Walking a 90-residue minibinder across an anti-sigma factor antagonist, edit by edit

The target is an anti-sigma factor antagonist from Solirubrobacter, and the binder is a small helical protein. Everything here is computed: each structure is a model, and each verdict on binding is a prediction from a modelled interface, not a measurement.

Target sequence: MKPPVFEIESREADGTVLLALSGELDLAGAPELDAALSSVREAGKGLTIDLSELDFIDSSGLGVLVRFHNAAGTAGYEYSVIAGPPPVHRAFVLSGLDQALPFAARS

Starting binder sequence: MTEEIREALKRIVYRALYNSEDYDVEKFGRNQKPAFLDLMDFFGLEVDENDERSKKLFLALQMLVVYREYAGGISWEDLKEVVEEVLREE

A model of the two together, with the target as the first chain:
């Protein structure tokens, strides 16, 4: 049995890119995510980061999201985040980022 | 640092120490251990890999570093003061 491989699936509609993350986001996957986020922002497209299929995130993964969030705020770039499953979202709660990042309001 | 930030930092430490039993602390720290062990030593915190409190302090420091990057303007001495305050209040 092998751990899930980190992957980013990109889908685009009406000038908005959905970046769907799956697997385990850690130090190994952090550069790939950083590049993908930067590319969408530099293209001037809308962005939704979808964590719903993510299995794991560590401090490296959280750091990428924080750096992107701060850069987006400085640039006036709006985006949204779809929360991951409870074990993943717990990392955001423990770090205080659940109140900071633009998590979409869904029931 | 502002009082709002101070309370956020205290909450992070508190949650890591007392409200993290539903979280895989060992998995979260697996790739960061050498860097954060040095940080625990800087904070004068005891490191014992068989001690649950030591593991949760390790988690707390990792979460504090993430929040420090988000909020900005938080010194390492600010973090140390907050950790010490929470530990005294138990």
């Amino acid at each position: 049995m092998k751990p899930p491989v980190f992957e980013i699936e990109s889908r685009e509609a009406d000038g908005t890119v959905l970046l769907a993350l799956s697997g385990e986001l850690d130090l190994a996957g952090a550069p790939e995510l950083d590049a993908a986020l930067s590319s969408v922002r530099e293209a001037g497209k809308g962005l939704t980061i979808d964590l719903s299929e993510l299995d794991f995130i560590d401090s490296s993964g959280l750091g990428v999201l924080v750096r992107f969030h701060n850069a987006a705020g400085t640039a006036g770039y709006e985006y949204s985040v779809i929360a991951g499953p409870p074990p993943v979202h717990r990392a955001f709660v423990l770090s205080g980022l659940d109140q900071a990042l633009p998590f979409a309001a869904r029931s | 640092m502002t009082e709002e930030i101070r309370e956020a930092l205290k909450r992070i430490v508190y949650r890591a120490l007392y409200n993290s039993e539903d979280y895989d602390v060992e998995k979260f720290g697996r790739n960061q251990k050498p860097a954060f062990l040095d940080l625990m030593d800087f904070f004068g915190l005891e490191v014992d890999e068989n001690d649950e409190r030591s593991k949760k302090l390790f988690l707390a420091l990792q979460m504090l570093v993430v929040y420090r990057e988000y909020a900005g303007g938080i010194s390492w001495e600010d973090l140390k003061e907050v950790v010490e305050e929470v530990l005294r209040e138990e």

The starting design lies across target helices and nearby loops. At one end, the binder's Arg15 side chain hydrogen-bonds to the backbone of target Val93, while its Asp22 and Tyr23 sit around target Arg90, Ala91 and Leu94. In the middle, binder Phe28 lies against Ile57, Asp58, Ser59 and Leu62, with Lys27 and Arg30 paired to target Glu24. On helix 3, binder Met63, Val66 and Tyr70 cover greasy target surface, and Glu69 forms a salt bridge with target Arg67.

The first design carries A16V/F28Y/E69A. Ala16 (helix 1) only grazes target Leu94, Phe28 (helix 2) fills the patch just described, and Glu69 holds Arg67 and also hydrogen-bonds to Asn70 through its backbone. Per the run, A16V/F28Y/E69A appears to compromise binding, so the start stays the best design so far. Val16 does reach Leu94, and Tyr28 gains a hydrogen bond to the Ser59 backbone but leaves Ile57 and Leu62. Ala69 keeps only the backbone bond; losing its charge opposite Arg67 is a likely cost, though the three edits can't be separated.

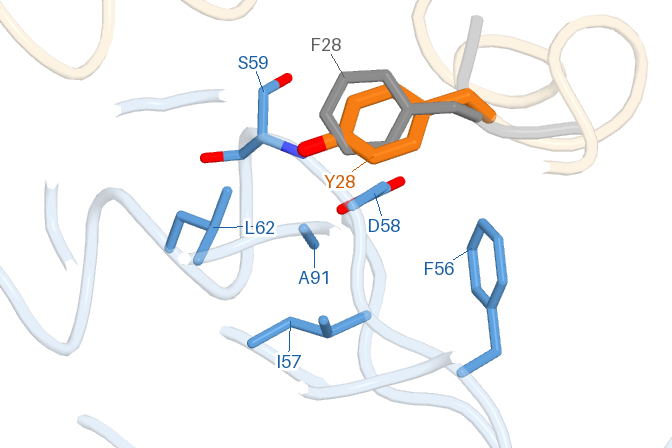
Close-up of F28Y, with the old side chain gray, the new one orange, and target residues Phe56, Ile57, Asp58, Ser59, Leu62 and Ala91 blue. Dashes in these pictures mark polar contacts in a single prediction; the text follows the consensus of the predictions, so the two can differ.

Next is N31R/Q32S/E69Y, again on the start. Asn31 (helix 2) sits near target Asp26 and Asp58 without doing much, Gln32 hydrogen-bonds to Ser60, and Glu69 holds Arg67. Introducing these edits is predicted to lower binding to the target, and they are dropped. Arg31 gains salt bridges with Glu24 and Asp26, but Ser32 loses its hydrogen bond and Tyr69 loses the Arg67 pairing. Probably the new charge pairs don't make up for what goes missing.

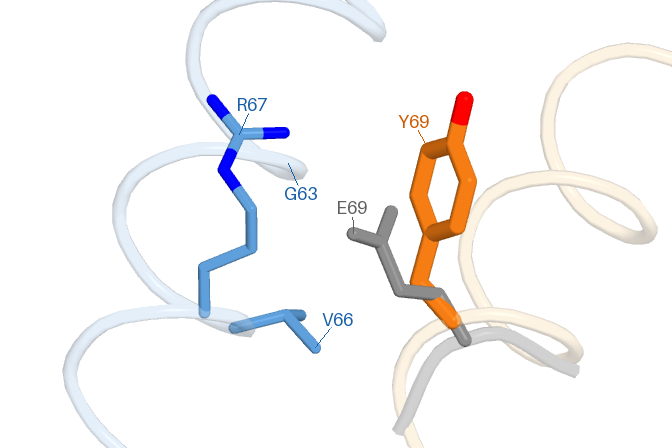
Close-up of E69Y, with target residues Gly63, Val66 and Arg67.

N31T/P34G/Q62A follows. Asn31 is as before, Pro34 (helix 2) touches nothing on the target, and Gln62 (helix 3) only brushes Ser59. The binder is altered by N31T/P34G/Q62A, and its predicted grip on the target is thereby tightened; this becomes the best design so far. Thr31 now hydrogen-bonds to Asp58, and Tyr23 picks up Phe56 and the Ile57 backbone. Phe28 loses Ile57 and Leu62, and Arg30 loses Glu24, so the gain comes with trade-offs. The Thr31 bond may help, but nothing isolates it.

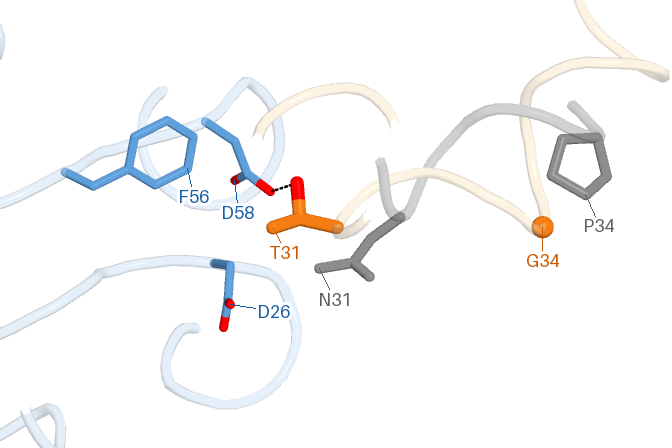
Close-up of N31T and P34G, with target residues Asp26, Phe56 and Asp58.

On that background comes N19D/S20P, in the loop after helix 1. Asn19 hydrogen-bonds to target Arg90 through its backbone, and Ser20 is merely close to Leu94. Per the model, binding after N19D/S20P, relative to the best design so far, moves upward, and both edits are carried forward. Asp19 keeps the backbone bond and adds a salt bridge with Arg90, a sensible match of negative to positive. Pro20 still makes little contact, so its share is unknown.

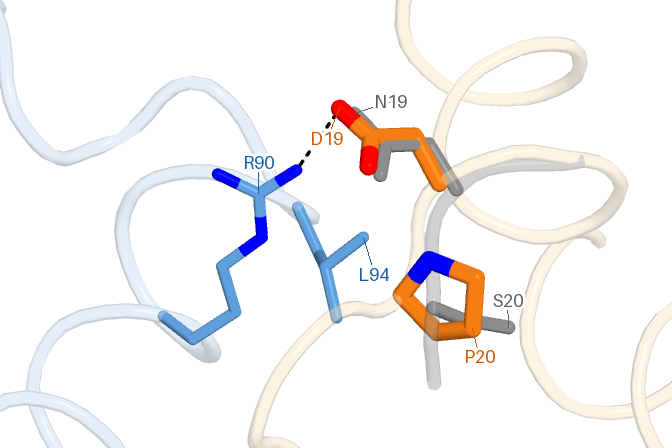
Close-up of N19D and S20P, with target residues Arg90 and Leu94.

E21H/D22N/L59F/Y67F spreads wider. Glu21 lies on Arg90, Asp22 lies on Pro87, and Leu59 and Tyr67 (both helix 3) are marginal, near Leu94 and near Ser95 and Gly96. Per the run, this set appears to compromise binding badly, and it is dropped. His21 makes a backbone bond to Arg90, Asn22 loses its packing, and Phe59 gains Leu94, while Arg15 loses its hold on Val93. Removing two negative charges near Arg90 probably hurts, but four edits are tangled together.

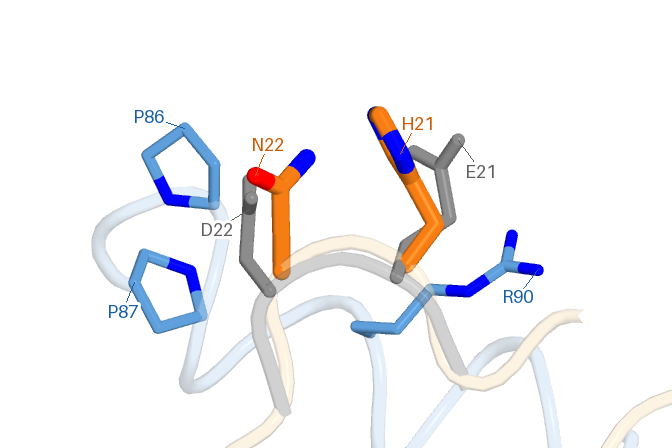
Close-up of E21H and D22N, with target residues Pro86, Pro87 and Arg90.

Now F28M/T31I/Q32M/E69D. Phe28 covers Asp58 and Ser59, Thr31 hydrogen-bonds to Asp58, Gln32 bonds to Asp58 and Ser59, and Glu69 pairs with Arg67. Introducing the set is predicted to lower binding to the target by a wide margin, so the best stays put. The model doesn't settle on a trustworthy placement, so no new contacts can be read. Swapping two polar side chains for greasy ones beside Asp58 is a plausible part of the problem.

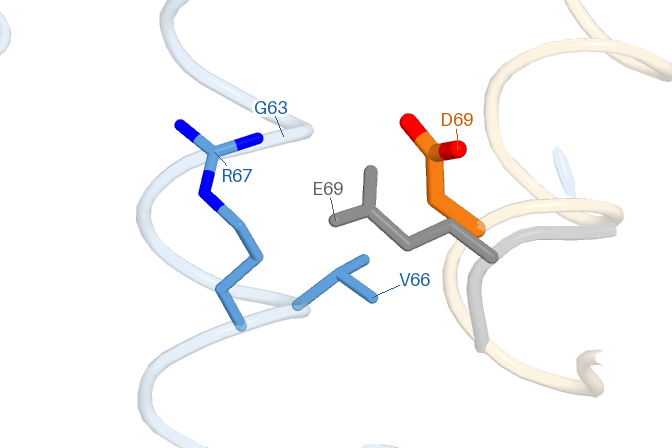
Close-up of E69D, with target residues Gly63, Val66 and Arg67.

D19N/E69W is a smaller set. Asp19 has its backbone bond and salt bridge to Arg90, and Glu69 has its salt bridge to Arg67. The binder is altered by D19N/E69W, and its predicted grip on the target is thereby greatly loosened; the edits are not kept. Asn19 only hovers near Arg90, and Trp69 lies on Gly63 with just the backbone bond to Asn70 left. Both edits remove a negative charge facing an arginine, which likely explains much of the drop.

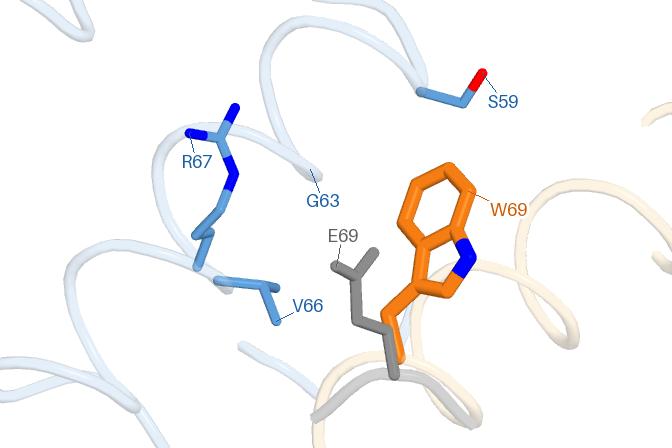
Close-up of E69W, with target residues Ser59, Gly63, Val66 and Arg67.

D19E/F28S/T31R/Q32R comes next, with the old contacts at all four positions as already described. Per the model, binding after these edits, relative to the best design so far, moves downward, and they are dropped. Glu19 keeps its backbone bond but not the salt bridge, and Ser28 hardly touches the target. Arg31 pairs with Glu24 and Asp26, and Arg32 bonds to Ser59 and Ser60. The likely cost is the lost aromatic surface at 28, which the added charge doesn't seem to repay.

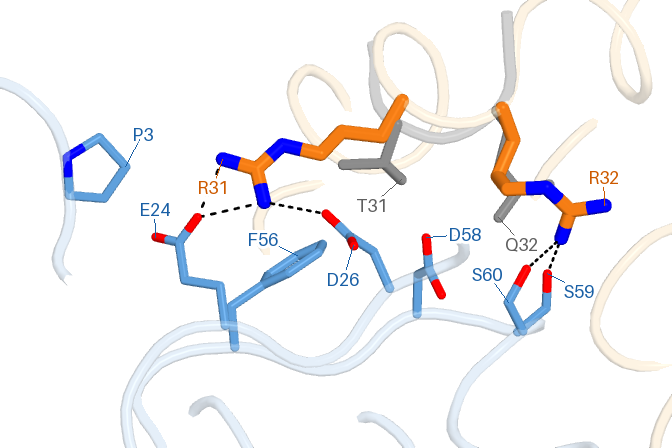
Close-up of T31R and Q32R, with target residues Pro3, Glu24, Asp26, Phe56, Asp58, Ser59 and Ser60.

D19N/D24N/T31S/E69T revisits three of these spots and adds Asp24, a loop residue just short of Phe56. Per the run, the set appears to compromise binding severely, and the best design so far stands. No dependable pose comes out, so contacts can't be compared. Three negative charges disappear, two of them from salt bridges, which is a reasonable suspect.

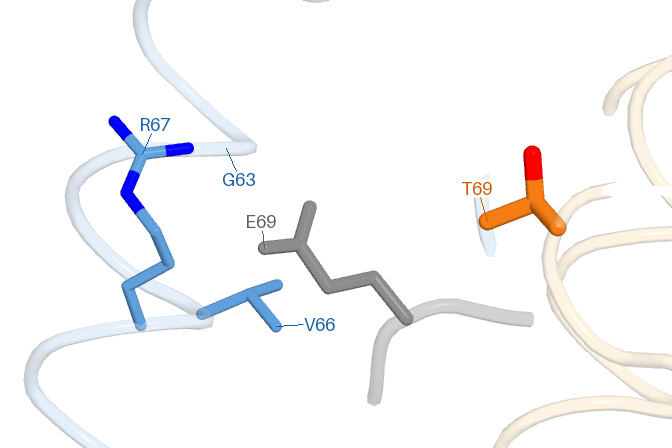
Close-up of E69T, the variant laid onto the earlier design's pose, with target residues Gly63, Val66 and Arg67.

E4K/A35Y/L37F/D78E is different: Glu4 (helix 1), Ala35 and Leu37 (helix 2) and Asp78 (helix 4) all sit away from the target. Introducing them is predicted to raise binding to the target, and all four are carried forward. None of the new residues touches the target either. The one gain listed is Gln32 lying against Asp58, and the contacts don't really explain the improvement.

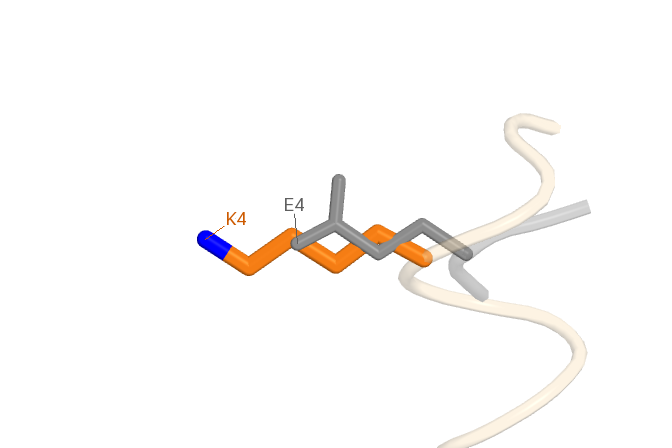
Close-up of E4K, with no target residue close enough to be drawn.

F28R/T31M/Y67N/E69I starts from that design, where Thr31 also rests on Asp26 and Phe56; the other three old residues sit as before. The binder is altered by this set, and its predicted grip on the target is thereby heavily loosened, so nothing is kept. The pose is too uncertain to read. Ile69 can't pair with Arg67, which probably contributes.

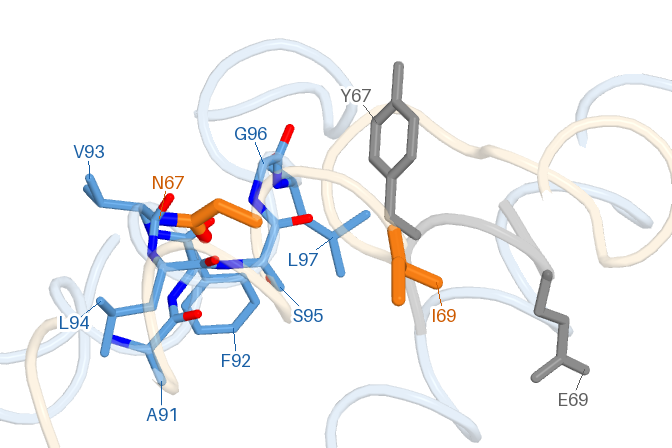
Close-up of Y67N and E69I, the variant laid onto the earlier design's pose, with target residues Ala91, Phe92, Val93, Leu94, Ser95, Gly96 and Leu97.

I12L/A62G looks mild. Ile12 (helix 1) packs on Ser95, and Ala62 is only near Ser59. Per the model, binding after I12L/A62G, relative to the best design so far, moves sharply downward, and it is dropped. Leu12 still covers Ser95 and Gly62 is still just near Ser59, but Arg15 loses its bond to the Val93 backbone. That loss may matter, though the contacts don't show which edit causes it.

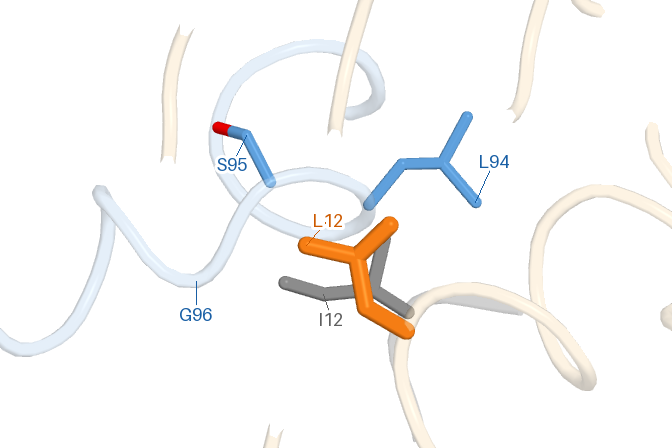
Close-up of I12L, with target residues Leu94, Ser95 and Gly96.

P20V/K27E/M63V/E69Q follows. Pro20 is marginal, Lys27 pairs with Glu24 and lies on Phe56, Met63 covers Leu62, Leu94 and Ser95, and Glu69 holds Arg67. Per the run, the set appears to compromise binding by a large amount, and the best is unchanged. There is no reliable pose to inspect. K27E puts a negative charge where a positive one faced Glu24, so repulsion is likely.

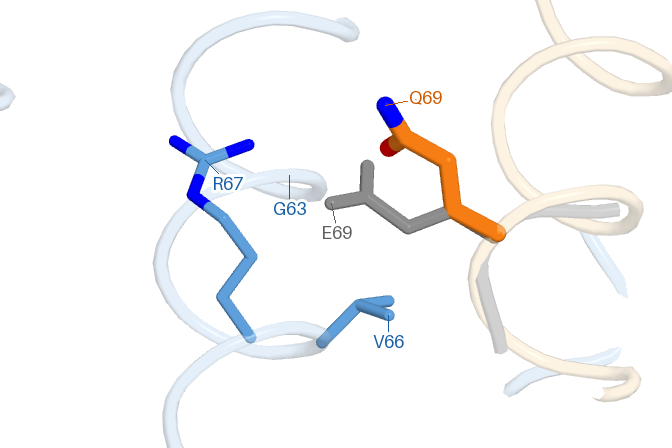
Close-up of E69Q, the variant laid onto the earlier design's pose, with target residues Gly63, Val66 and Arg67.

R15K/E21T/Q32L/Y70N hits four contact positions: Arg15 on Val93 (despite sitting near like-charged Arg90), Glu21 in a salt bridge with Arg90, Gln32 bonded to Asp58, Ser59 and Ser60, and Tyr70 over Val66, His69, Leu97 and Ala100. Introducing these is predicted to lower binding to the target drastically, and they are dropped. The placement is again unreliable. Y70N trades a broad aromatic ring for a small polar group on a largely greasy patch, a likely contributor.

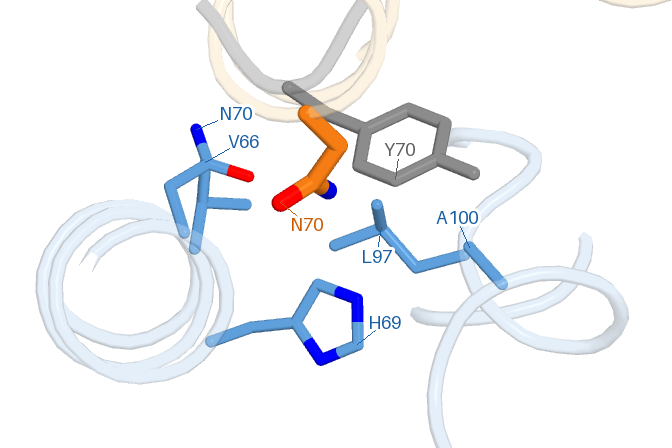
Close-up of Y70N, the variant laid onto the earlier design's pose, with target residues Val66, His69, Asn70, Leu97 and Ala100.

A16L/F28H pairs a marginal residue near Leu94 with the Phe28 that covers Asp58 and Ser59. The binder is altered by A16L/F28H, and its predicted grip on the target is thereby much loosened; neither edit stays. With no firm pose, the cause is open, though histidine is smaller and more polar than phenylalanine.

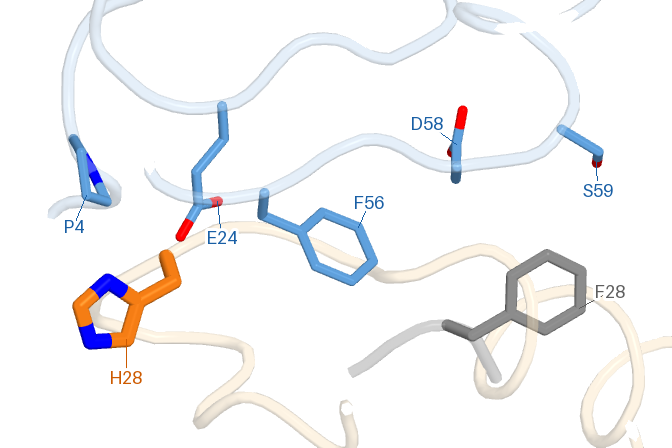
Close-up of F28H, the variant laid onto the earlier design's pose, with target residues Pro4, Glu24, Phe56, Asp58 and Ser59.

I12L/M63I reshapes two greasy contacts, Ile12 on Ser95 and Met63 on Leu62, Leu94 and Ser95. Per the model, binding after I12L/M63I, relative to the best design so far, moves far downward, and the edits are rejected. The model gives no pose worth trusting. Both swaps stay greasy, so a change of shape is the likelier issue.

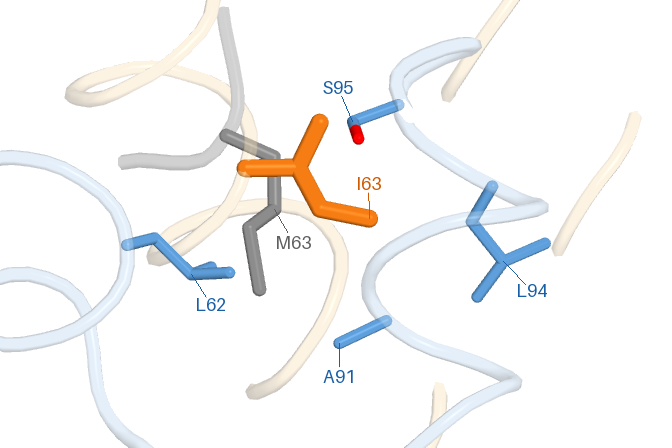
Close-up of M63I, with target residues Leu62, Ala91, Leu94 and Ser95.

That leaves the design with E4K/A35Y/L37F/D78E, built on N31T/P34G/Q62A and N19D/S20P, as the overall best, predicted to bind far better than the start.

Final binder sequence: MTEKIREALKRIVYRALYDPEDYDVEKFGRTQKGYFFDLMDFFGLEVDENDERSKKLFLALAMLVVYREYAGGISWEELKEVVEEVLREE

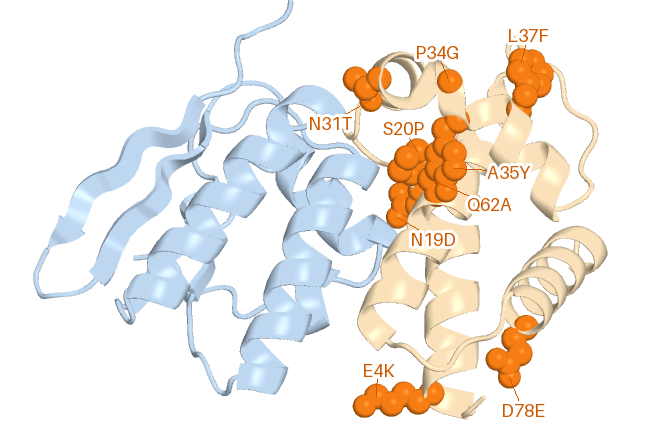
The whole final complex, with the target pale blue, the binder pale orange, and the side chains that differ from the start as orange spheres.

So what does this target want? The predictions favor negative charge facing its two arginines. At 69, keep Glu for Arg67: Ala, Tyr, Asp, Trp, Thr, Ile and Gln all appear in losing sets, though never alone. At 19, Asp looks best for Arg90, since neither Asn nor Glu shows that salt bridge in a readable pose. Glu21 adds to the same cluster. Keep Lys27 positive, opposite Glu24.

Position 28 favors Phe; Tyr, Met, Ser, Arg and His all sit in losing sets. At 31, a small hydrogen-bonding Thr suits Asp58, and Arg doesn't pay off there despite its salt bridges. Gln32 is best left polar and uncharged, although Ser seems too short. Ile12, Met63, Val66 and Tyr70 supply the greasy cover; avoid reshaping the first two, even conservatively, and avoid a small polar residue at 70. Arg15 is worth keeping for the Val93 backbone. Most of these edits came in groups, so treat each position's lesson as a strong hint, not proof. Finally, edits away from the interface can help too, even when the contacts don't say why.